# Minibinder substitutions against a Streptomyces universal stress protein

The target is a universal stress protein from Streptomyces clavuligerus. The site of interest lies mostly toward its C-terminus, where helix, strand and loop segments meet.

Target sequence: PRRPRAVAVPSRDLCGAVVLGLDANAPDDGPIMFAFEAAARRGTALRVVHGWSLPPYFAYGLPPDPELNEELGRAESAVLQEALRPWRQKYPPVEVIADALPGKAADLLVSAARETDAALLVVGRRIRRATRFGGRIGSVTHAVLHHSTVPVAVVPHP

Starting binder, 63 residues: MSWDRPEDFVKELREIGFEVEVVSESENYVVLRMKKGNPKIIVIKRAGAFIVSLDEEEVLKLL

This is the structural model for those sequences.
């Protein structure tokens, strides 16, 4: 399939990538390890997406604050990079492309998987370490299962 | 534990409205196919993960 090389594909190395959805503020080792092992086995990049929420400017009648948004994004990116650091050390050959993005996690993940023509989209089942509800499918995972056009791995963690 | 058993996860999927059928079983995985909506294969890993795909063979290469 011939797309113009400079236009639609984020990079040719990302085509067929593994995409991982991760809450960097509560990282779950199960899904992370699964995604790294899948990318290593496939010999492809691993794209990691951490969705975070912008302040509710409109709800308070405030204008958006681009400088604050950038500051929050840098903070979320730093948390994401720190969460991934031991995994990159464990899987050095895996090229990791990590993004902390504002927005709804499920939308971001489905879009990221589509943009990279992902072979696999990996999510955990918990939105938080809610052991009381350990058997429940989380709302992000539910939405991903409903809307994804690529294979989805849901990694339960005991 | 509820998450160690494929049938518990399948039951939860059905409770929230997904129609799934079992396509294959192995020691480590149970592969499900979604029968309604966008066709997908869901893989339940007994120790960790499951995968949803339209193409079972492509998914198994990742495992």
């Amino acid at each position: 399939p011939r797309r113009p090389r400079a236009v639609a594909v984020p990079s040719r190395d990302l085509c067929g990538a593994v995409v991982l959805g991760l809450d960097a503020n509560a990282p779950d080792d199960g899904p992370i390890m699964f995604a790294f092992e899948a990318a290593a086995r496939r010999g492809t990049a691993l794209r990691v997406v951490h969705g975070w929420s912008l302040p509710p400017y409109f709800a308070y009648g405030l204008p958006p604050d681009p400088e604050l948004n950038e500051e929050l994004g840098r903070a979320e990116s730093a948390v994401l990079q720190e969460a991934l650091r031991p995994w990159r050390q464990k899987y050095p050959p895996v090229e990791v492309i990590a993004d902390a993005l504002p927005g709804k996690a499920a939308d971001l993940l489905v879009s990221a998987a589509r943009e990279t023509d992902a072979a696999l989209l990996v999510v955990g089942r918990r939105i938080r370490r809610a052991t009381r509800f350990g058997g429940r499918i989380g709302s992000v995972t539910h939405a991903v299962l409903h809307h994804s056009t690529v294979p989805v791995a849901v990694v339960p963690h005991p | 534990m509820s998450w160690d058993r494929p049938e518990d996860f399948v039951k939860e999927l059905r409770e929230i409205g997904f129609e799934v059928e079992v396509v294959s079983e192995s020691e480590n995985y149970v592969v499900l196919r979604m029968k309604k909506g966008n066709p997908k294969i869901i893989v339940i890993k007994r120790a960790g993960a499951f995968i949803v795909s339209l193409d079972e063979e492509e998914v198994l290469k990742l495992l």

All structures and binding outcomes here are computed, not measured. Each mutant is built on and compared with the working design, the best binder up to that point. Substitutions always refer to the binder.

## The binder's helices and strand 4

The starting binder cannot be placed reliably on the target, so its residues have no assignable contacts. The first mutant combines F9A in helix 1 with A49K and I51F in strand 4. It is predicted to bind less tightly. Its placement is also uncertain, and the three effects cannot be separated.

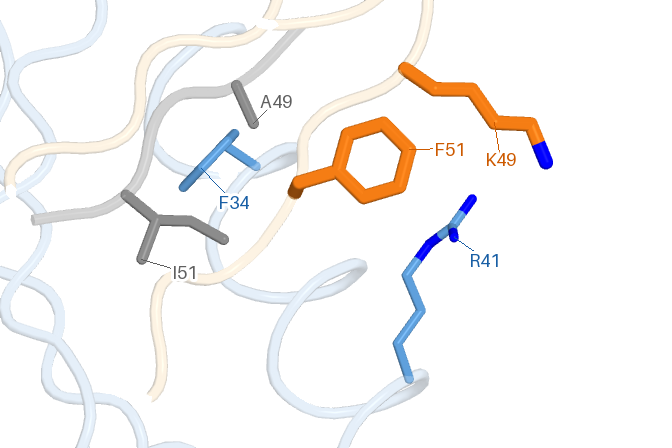
I51F and A49K near target Phe34 and Arg41, with old side chains gray, new ones orange and target residues blue. The close-ups each come from a single predicted structure, whose polar contacts are dashed; the text goes by what most predictions agree on, which may be fewer bonds.

L13M replaces a branched helix 1 side chain with a more flexible hydrophobic one. Predicted binding gets worse, with no dependable contacts to explain why.

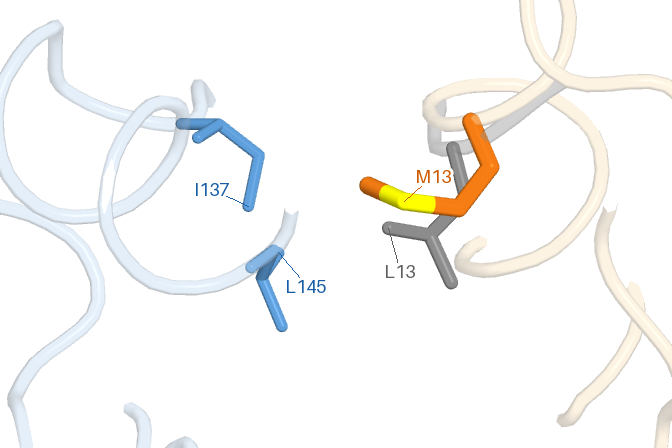
L13M with target Ile137 and Leu145.

E12A removes a negative charge from the same helix. The mutant shows essentially unchanged predicted binding and remains unplaced, so the working design stands.

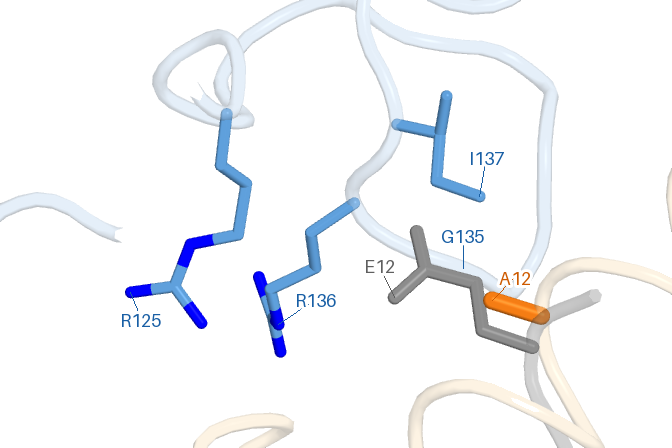
E12A with target Arg125, Gly135, Arg136 and Ile137.

E12Q and L13N put amides in helix 1, while E58R reverses a charge in helix 2. This mutant is expected to bind less tightly. No clear binding mode emerges to suggest a cause.

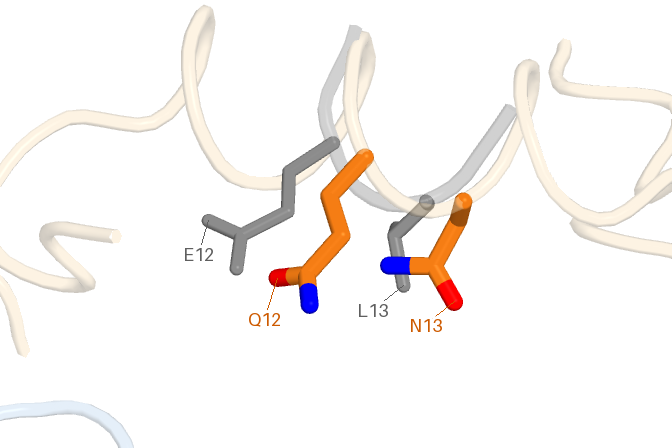
E12Q and L13N, with no target residue close enough to draw.

K61D reverses a charge near the end of helix 2. Modelled binding stays about level. The binder's position is still unresolved, and the substitution is not kept.

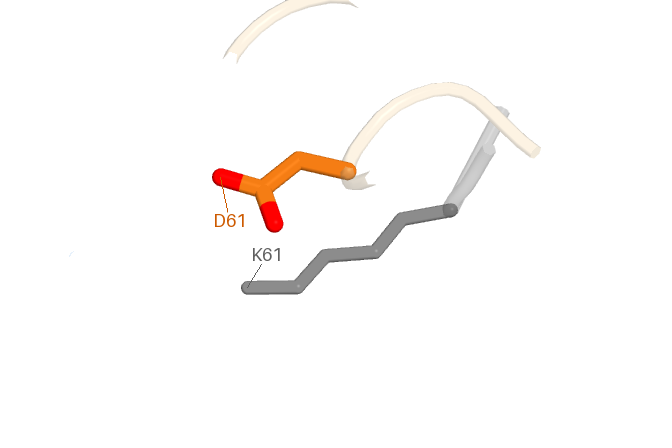
K61D, with no target residue close enough to draw.

L13A shortens a helix 1 side chain, K40E reverses a charge in strand 3, and S53R adds one to strand 4. Together they would probably compromise binding, though no interface is defined well enough to show how.

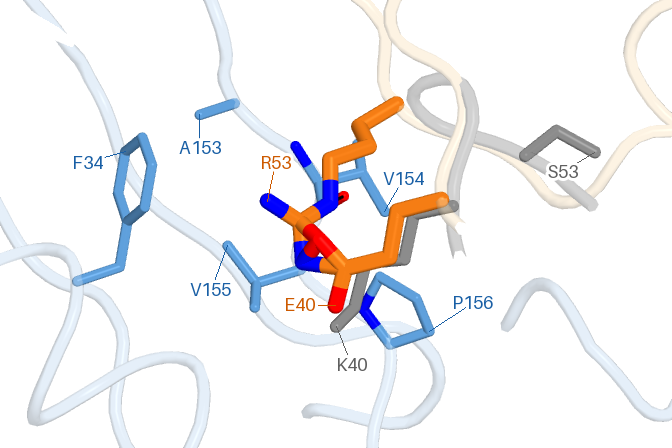
S53R and K40E with target Phe34 and Ala153 through Pro156.

With E12L, which makes this helix position hydrophobic, the binder is predicted to bind less tightly. Since alanine is tolerated here, loss of charge alone seems an unlikely explanation.

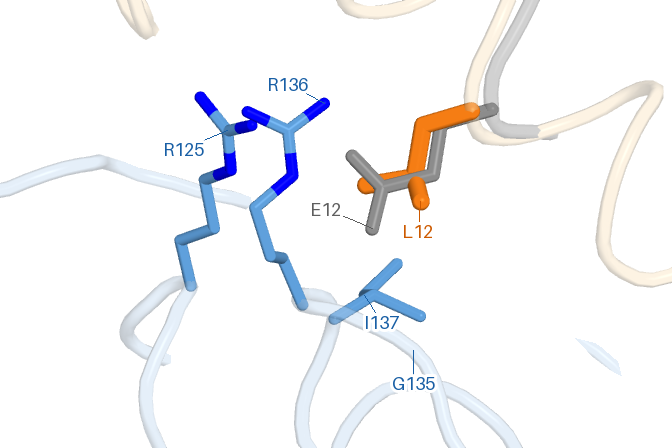
E12L with target Arg125, Gly135, Arg136 and Ile137.

F18G removes an aromatic ring from the loop after helix 1. Computed binding gets worse. Glycine may loosen the loop, but there is no trustworthy complex to confirm this.

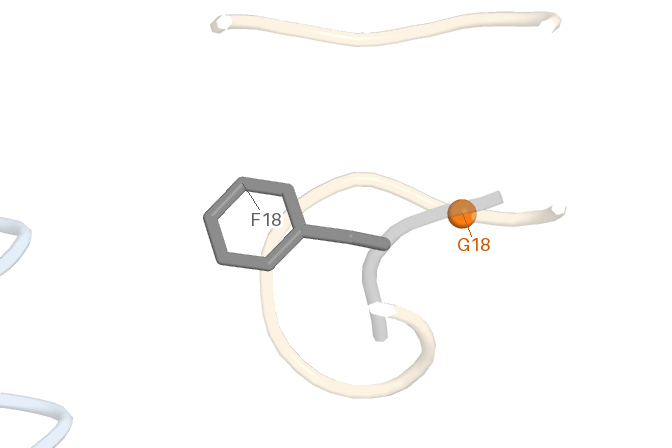
F18G, with no target residue close enough to draw.

A49K, now alone, puts a long, charged side chain in strand 4. The mutant shows reduced predicted binding and no settled position. Lysine may therefore account for some of the first mutant's decline.

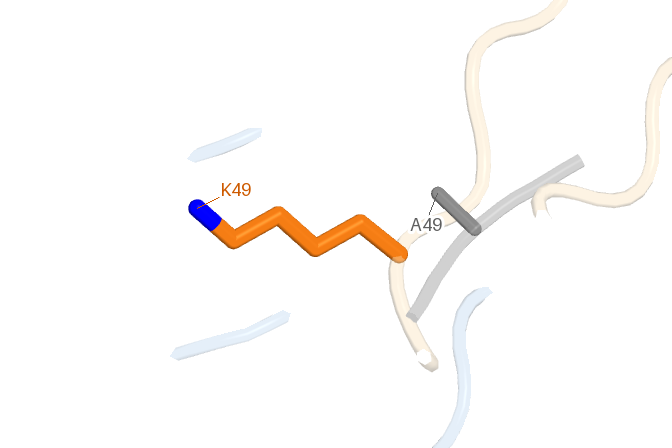
A49K, with no target residue close enough to draw.

## Strand 3 and accompanying positions

K11E reverses a charge in helix 1, while P39V and I41R alter strand 3 of the still unplaced starting binder. The mutant is predicted to bind far more tightly and becomes the working design, carrying all three substitutions forward.

The binder now has a defined position. Its Val39 rests against target His146, and its Arg41 hydrogen-bonds to the backbone of target Leu145, His146 and Ser148. Glu11 makes no consistent contact. Arginine plausibly suits this spot because the end of a target helix exposes carbonyl oxygens that favor a positively charged donor. Valine also suits a strand better than proline does. None of the three is tested alone, so the gain belongs to the set.

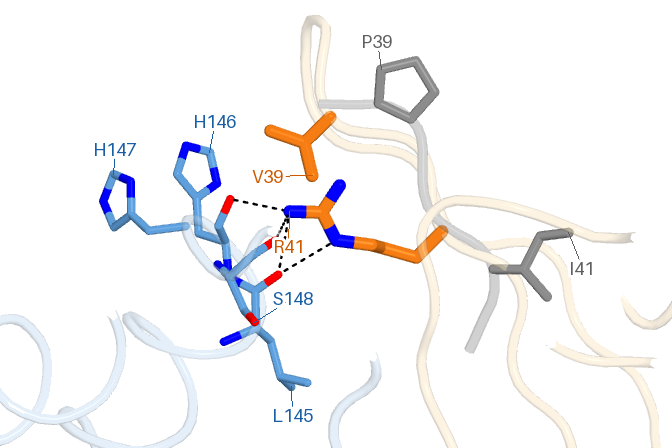
I41R and P39V with target Leu145, His146, His147 and Ser148.

The next mutant combines S2K, R41P and I44D. Binder Ser2 only grazes target His157 and Pro158, Arg41 makes the backbone hydrogen bonds just described, and Ile44 has no persistent target contact. Predicted binding weakens sharply. The binder can no longer be placed reliably. Proline cannot supply arginine's hydrogen bonds and may distort the strand, although a charge at position 44 could also disturb the fold.

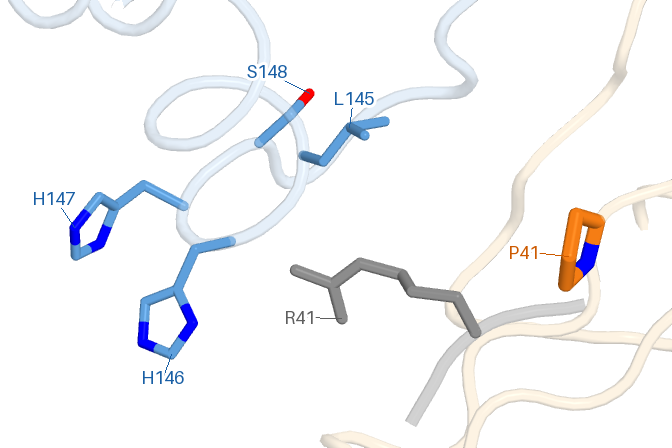
R41P with target Leu145, His146, His147 and Ser148.

## Strand 4 and the face of helix 1

D8F, G48D and V52I come next. Binder Asp8 has no regular partner, and Gly48 lightly brushes target Val155 and Pro156. Val52 packs against target Leu145 and forms a backbone hydrogen bond with target Val152. These substitutions would probably weaken binding.

Ile52 and Asp48 keep the old contacts, and Phe8 reaches target Arg132. Elsewhere, binder Trp3 and Phe18 gain packing against target Ile127 and His146, respectively, while binder Met1 loses target Pro158 and Phe9 loses target Val154. This mixed exchange does not clearly explain the decline.

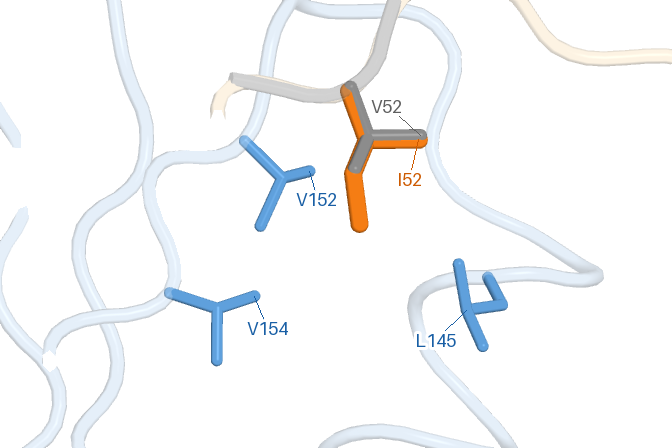
V52I with target Leu145, Val152 and Val154.

E12H, I16Q and I51V alter three contacting residues. Binder Glu12 forms a salt bridge with target Arg125 and lies against the target loop from Gly135 to Ile137. Binder Ile16 touches target Ile137 and His142, and Ile51 touches target Ala153. The mutant is expected to bind far less tightly. It has no defined position, perhaps because it gives up a charge pair and hydrophobic surface at once.

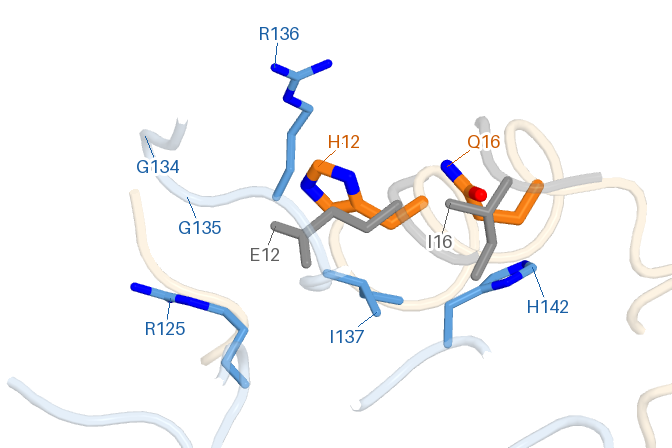
E12H and I16Q with target Arg125, Gly134 through Ile137, and His142.

Another mutant carries I16L, A47W and F50V. Binder Ile16 sits against target Ile137 and His142, Ala47 just reaches target Phe34, and Phe50 pairs its backbone with target Val154. Modelled binding gets much worse, and the placement becomes uncertain. Tryptophan may crowd the loop, or the reshaped hydrophobic side chains may pack poorly.

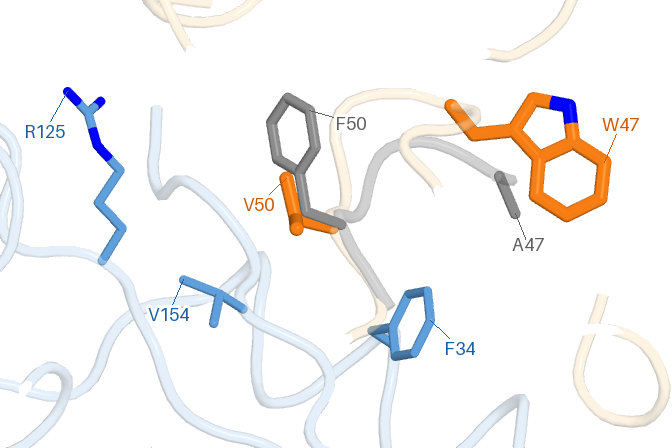
F50V and A47W with target Phe34, Arg125 and Val154.

V43A, F50I and S53N all fall in strands. Binder Val43 has no lasting target contact, Phe50 bonds to the backbone of target Val154, and Ser53 sits against target Pro151. The mutant shows greatly reduced predicted binding, without a dependable interface. Isoleucine can make the same backbone bond as phenylalanine, so any cost at position 50 presumably involves side-chain packing. The other two substitutions may also contribute.

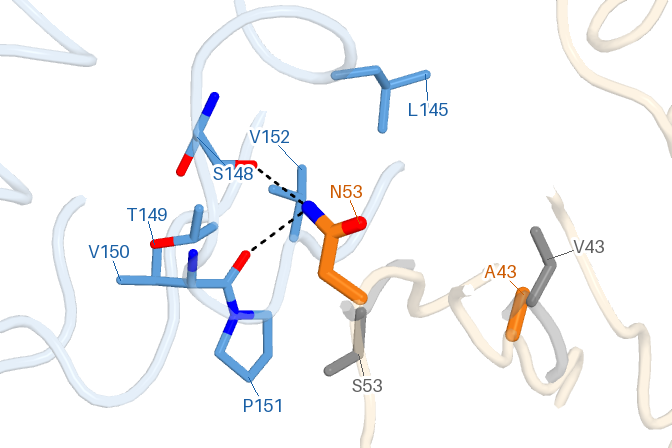
S53N and V43A with target Leu145 and Ser148 through Val152.

F9Q acts alone on a helix 1 ring that packs against target Arg125, Ile137 and Val154. The binder is predicted to bind far less tightly and loses its defined position. The ring probably covers a nonpolar patch linking the target's loop and strands, which a smaller, polar amide fills poorly.

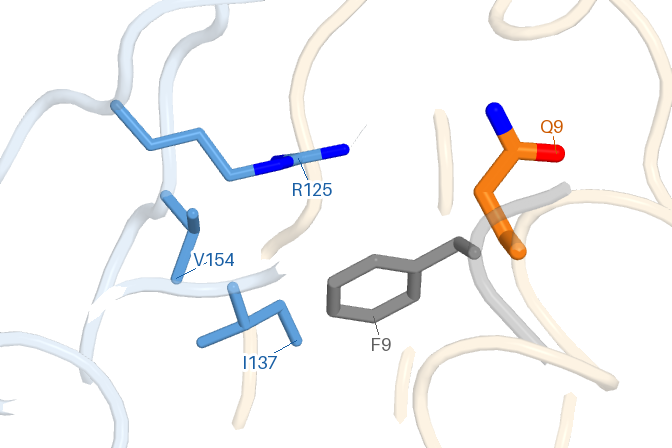
F9Q with target Arg125, Ile137 and Val154.

S2E and D4E accompany F50I. Binder Ser2 skims the target's last two residues, Asp4 lies against target Pro156, and Phe50 pairs with target Val154. Computed binding falls steeply, leaving no reliable contacts. Every mutant lacking Phe50 so far fares badly, which suggests that its ring matters, but each also carries other substitutions.

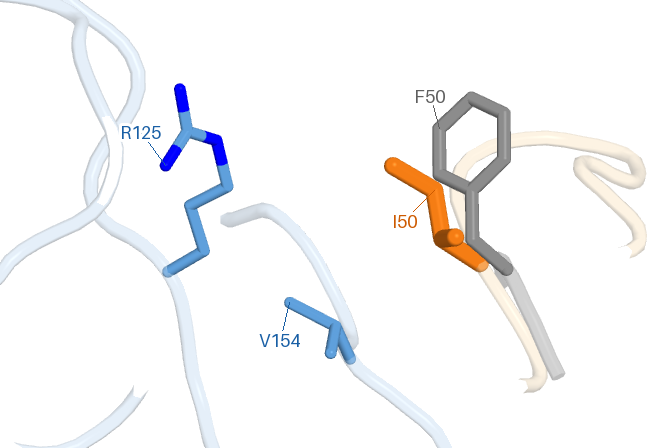
F50I with target Arg125 and Val154.

## The binder's loops

F18Y adds a hydroxyl to a ring that makes only marginal contact with target His142. This substitution is predicted to improve binding greatly, and it joins the working design. Binder Tyr18 hydrogen-bonds to target His146, while binder Met1 loses its packing against target Pro158. The hydroxyl likely supplies a polar partner for the histidine while the ring preserves the original bulk.

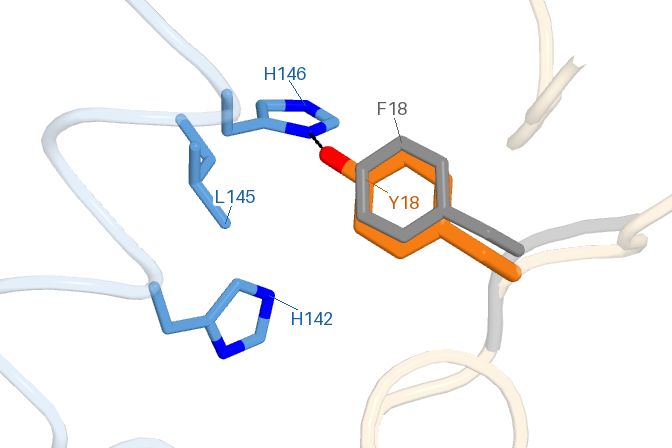
F18Y with target His142, Leu145 and His146.

D4E and D8E lengthen two acidic side chains, and L54M changes a loop residue. Binder Asp4 now forms a salt bridge with target Arg125 and packs against target Pro156. Asp8 only grazes that arginine, and Leu54 only grazes target Thr149. The mutant is expected to bind far less tightly.

Glu4 holds neither of aspartate's contacts, Glu8 remains marginal, and binder Phe9 loses target Val154. Met54 packs against target Thr149 but evidently does not compensate. The extra methylene at position 4 may misplace the carboxylate. This fits the earlier mutant containing D4E, although neither isolates it.

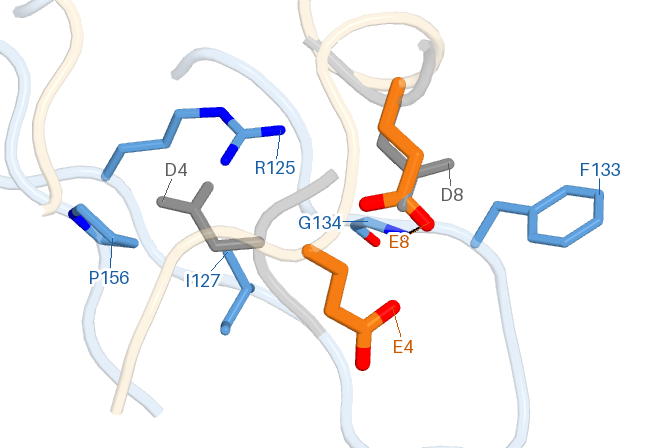
D8E and D4E with target Arg125, Ile127, Phe133, Gly134 and Pro156.

## The whole interface

The best design overall carries K11E, F18Y, P39V and I41R. It is predicted to bind far better than the starting binder, through a confidently modelled interface.

Final binder: MSWDRPEDFVEELREIGYEVEVVSESENYVVLRMKKGNVKRIVIKRAGAFIVSLDEEEVLKLL

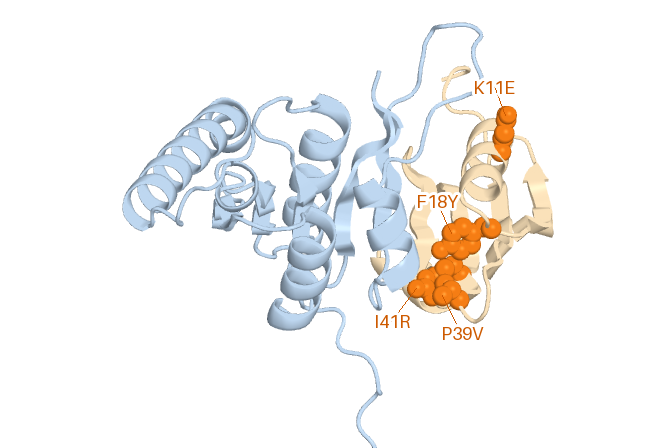
The final complex, with the target pale blue, the binder pale orange and side chains that differ from the start as orange spheres.

The predictions favor a binder strand that pairs with the target's strand, with binder Phe50 and Val52 bonding to the backbone of target Val154 and Val152. Small or nonpolar side chains surround this pairing. Binder Ala49 meets target Phe34 and Val155, Ile51 meets target Ala153, and Ser53 meets target Pro151. From helix 2, binder Leu62 covers target Ala119, Leu120 and Pro151.

Target Ile137 appears to want hydrophobic cover from binder Phe9, Leu13 and Ile16, with the clearest evidence for the ring at position 9. Beside this patch, binder Trp3 packs against target Ile127, Pro156 and Pro158, and the acidic Asp4 and Glu12 pair with target Arg125. Around target His146, the models favor a hydrogen-bonding tyrosine at binder position 18, together with valine at 39 and an arginine at 41 that reaches the target backbone.

The single substitutions argue against glutamine at 9 and, from the unplaced starting binder, against methionine at 13, leucine at 12, glycine at 18 and lysine at 49. Combined mutants suggest, less firmly, avoiding proline at 41, a longer acid at 4 and loss of the ring at 50.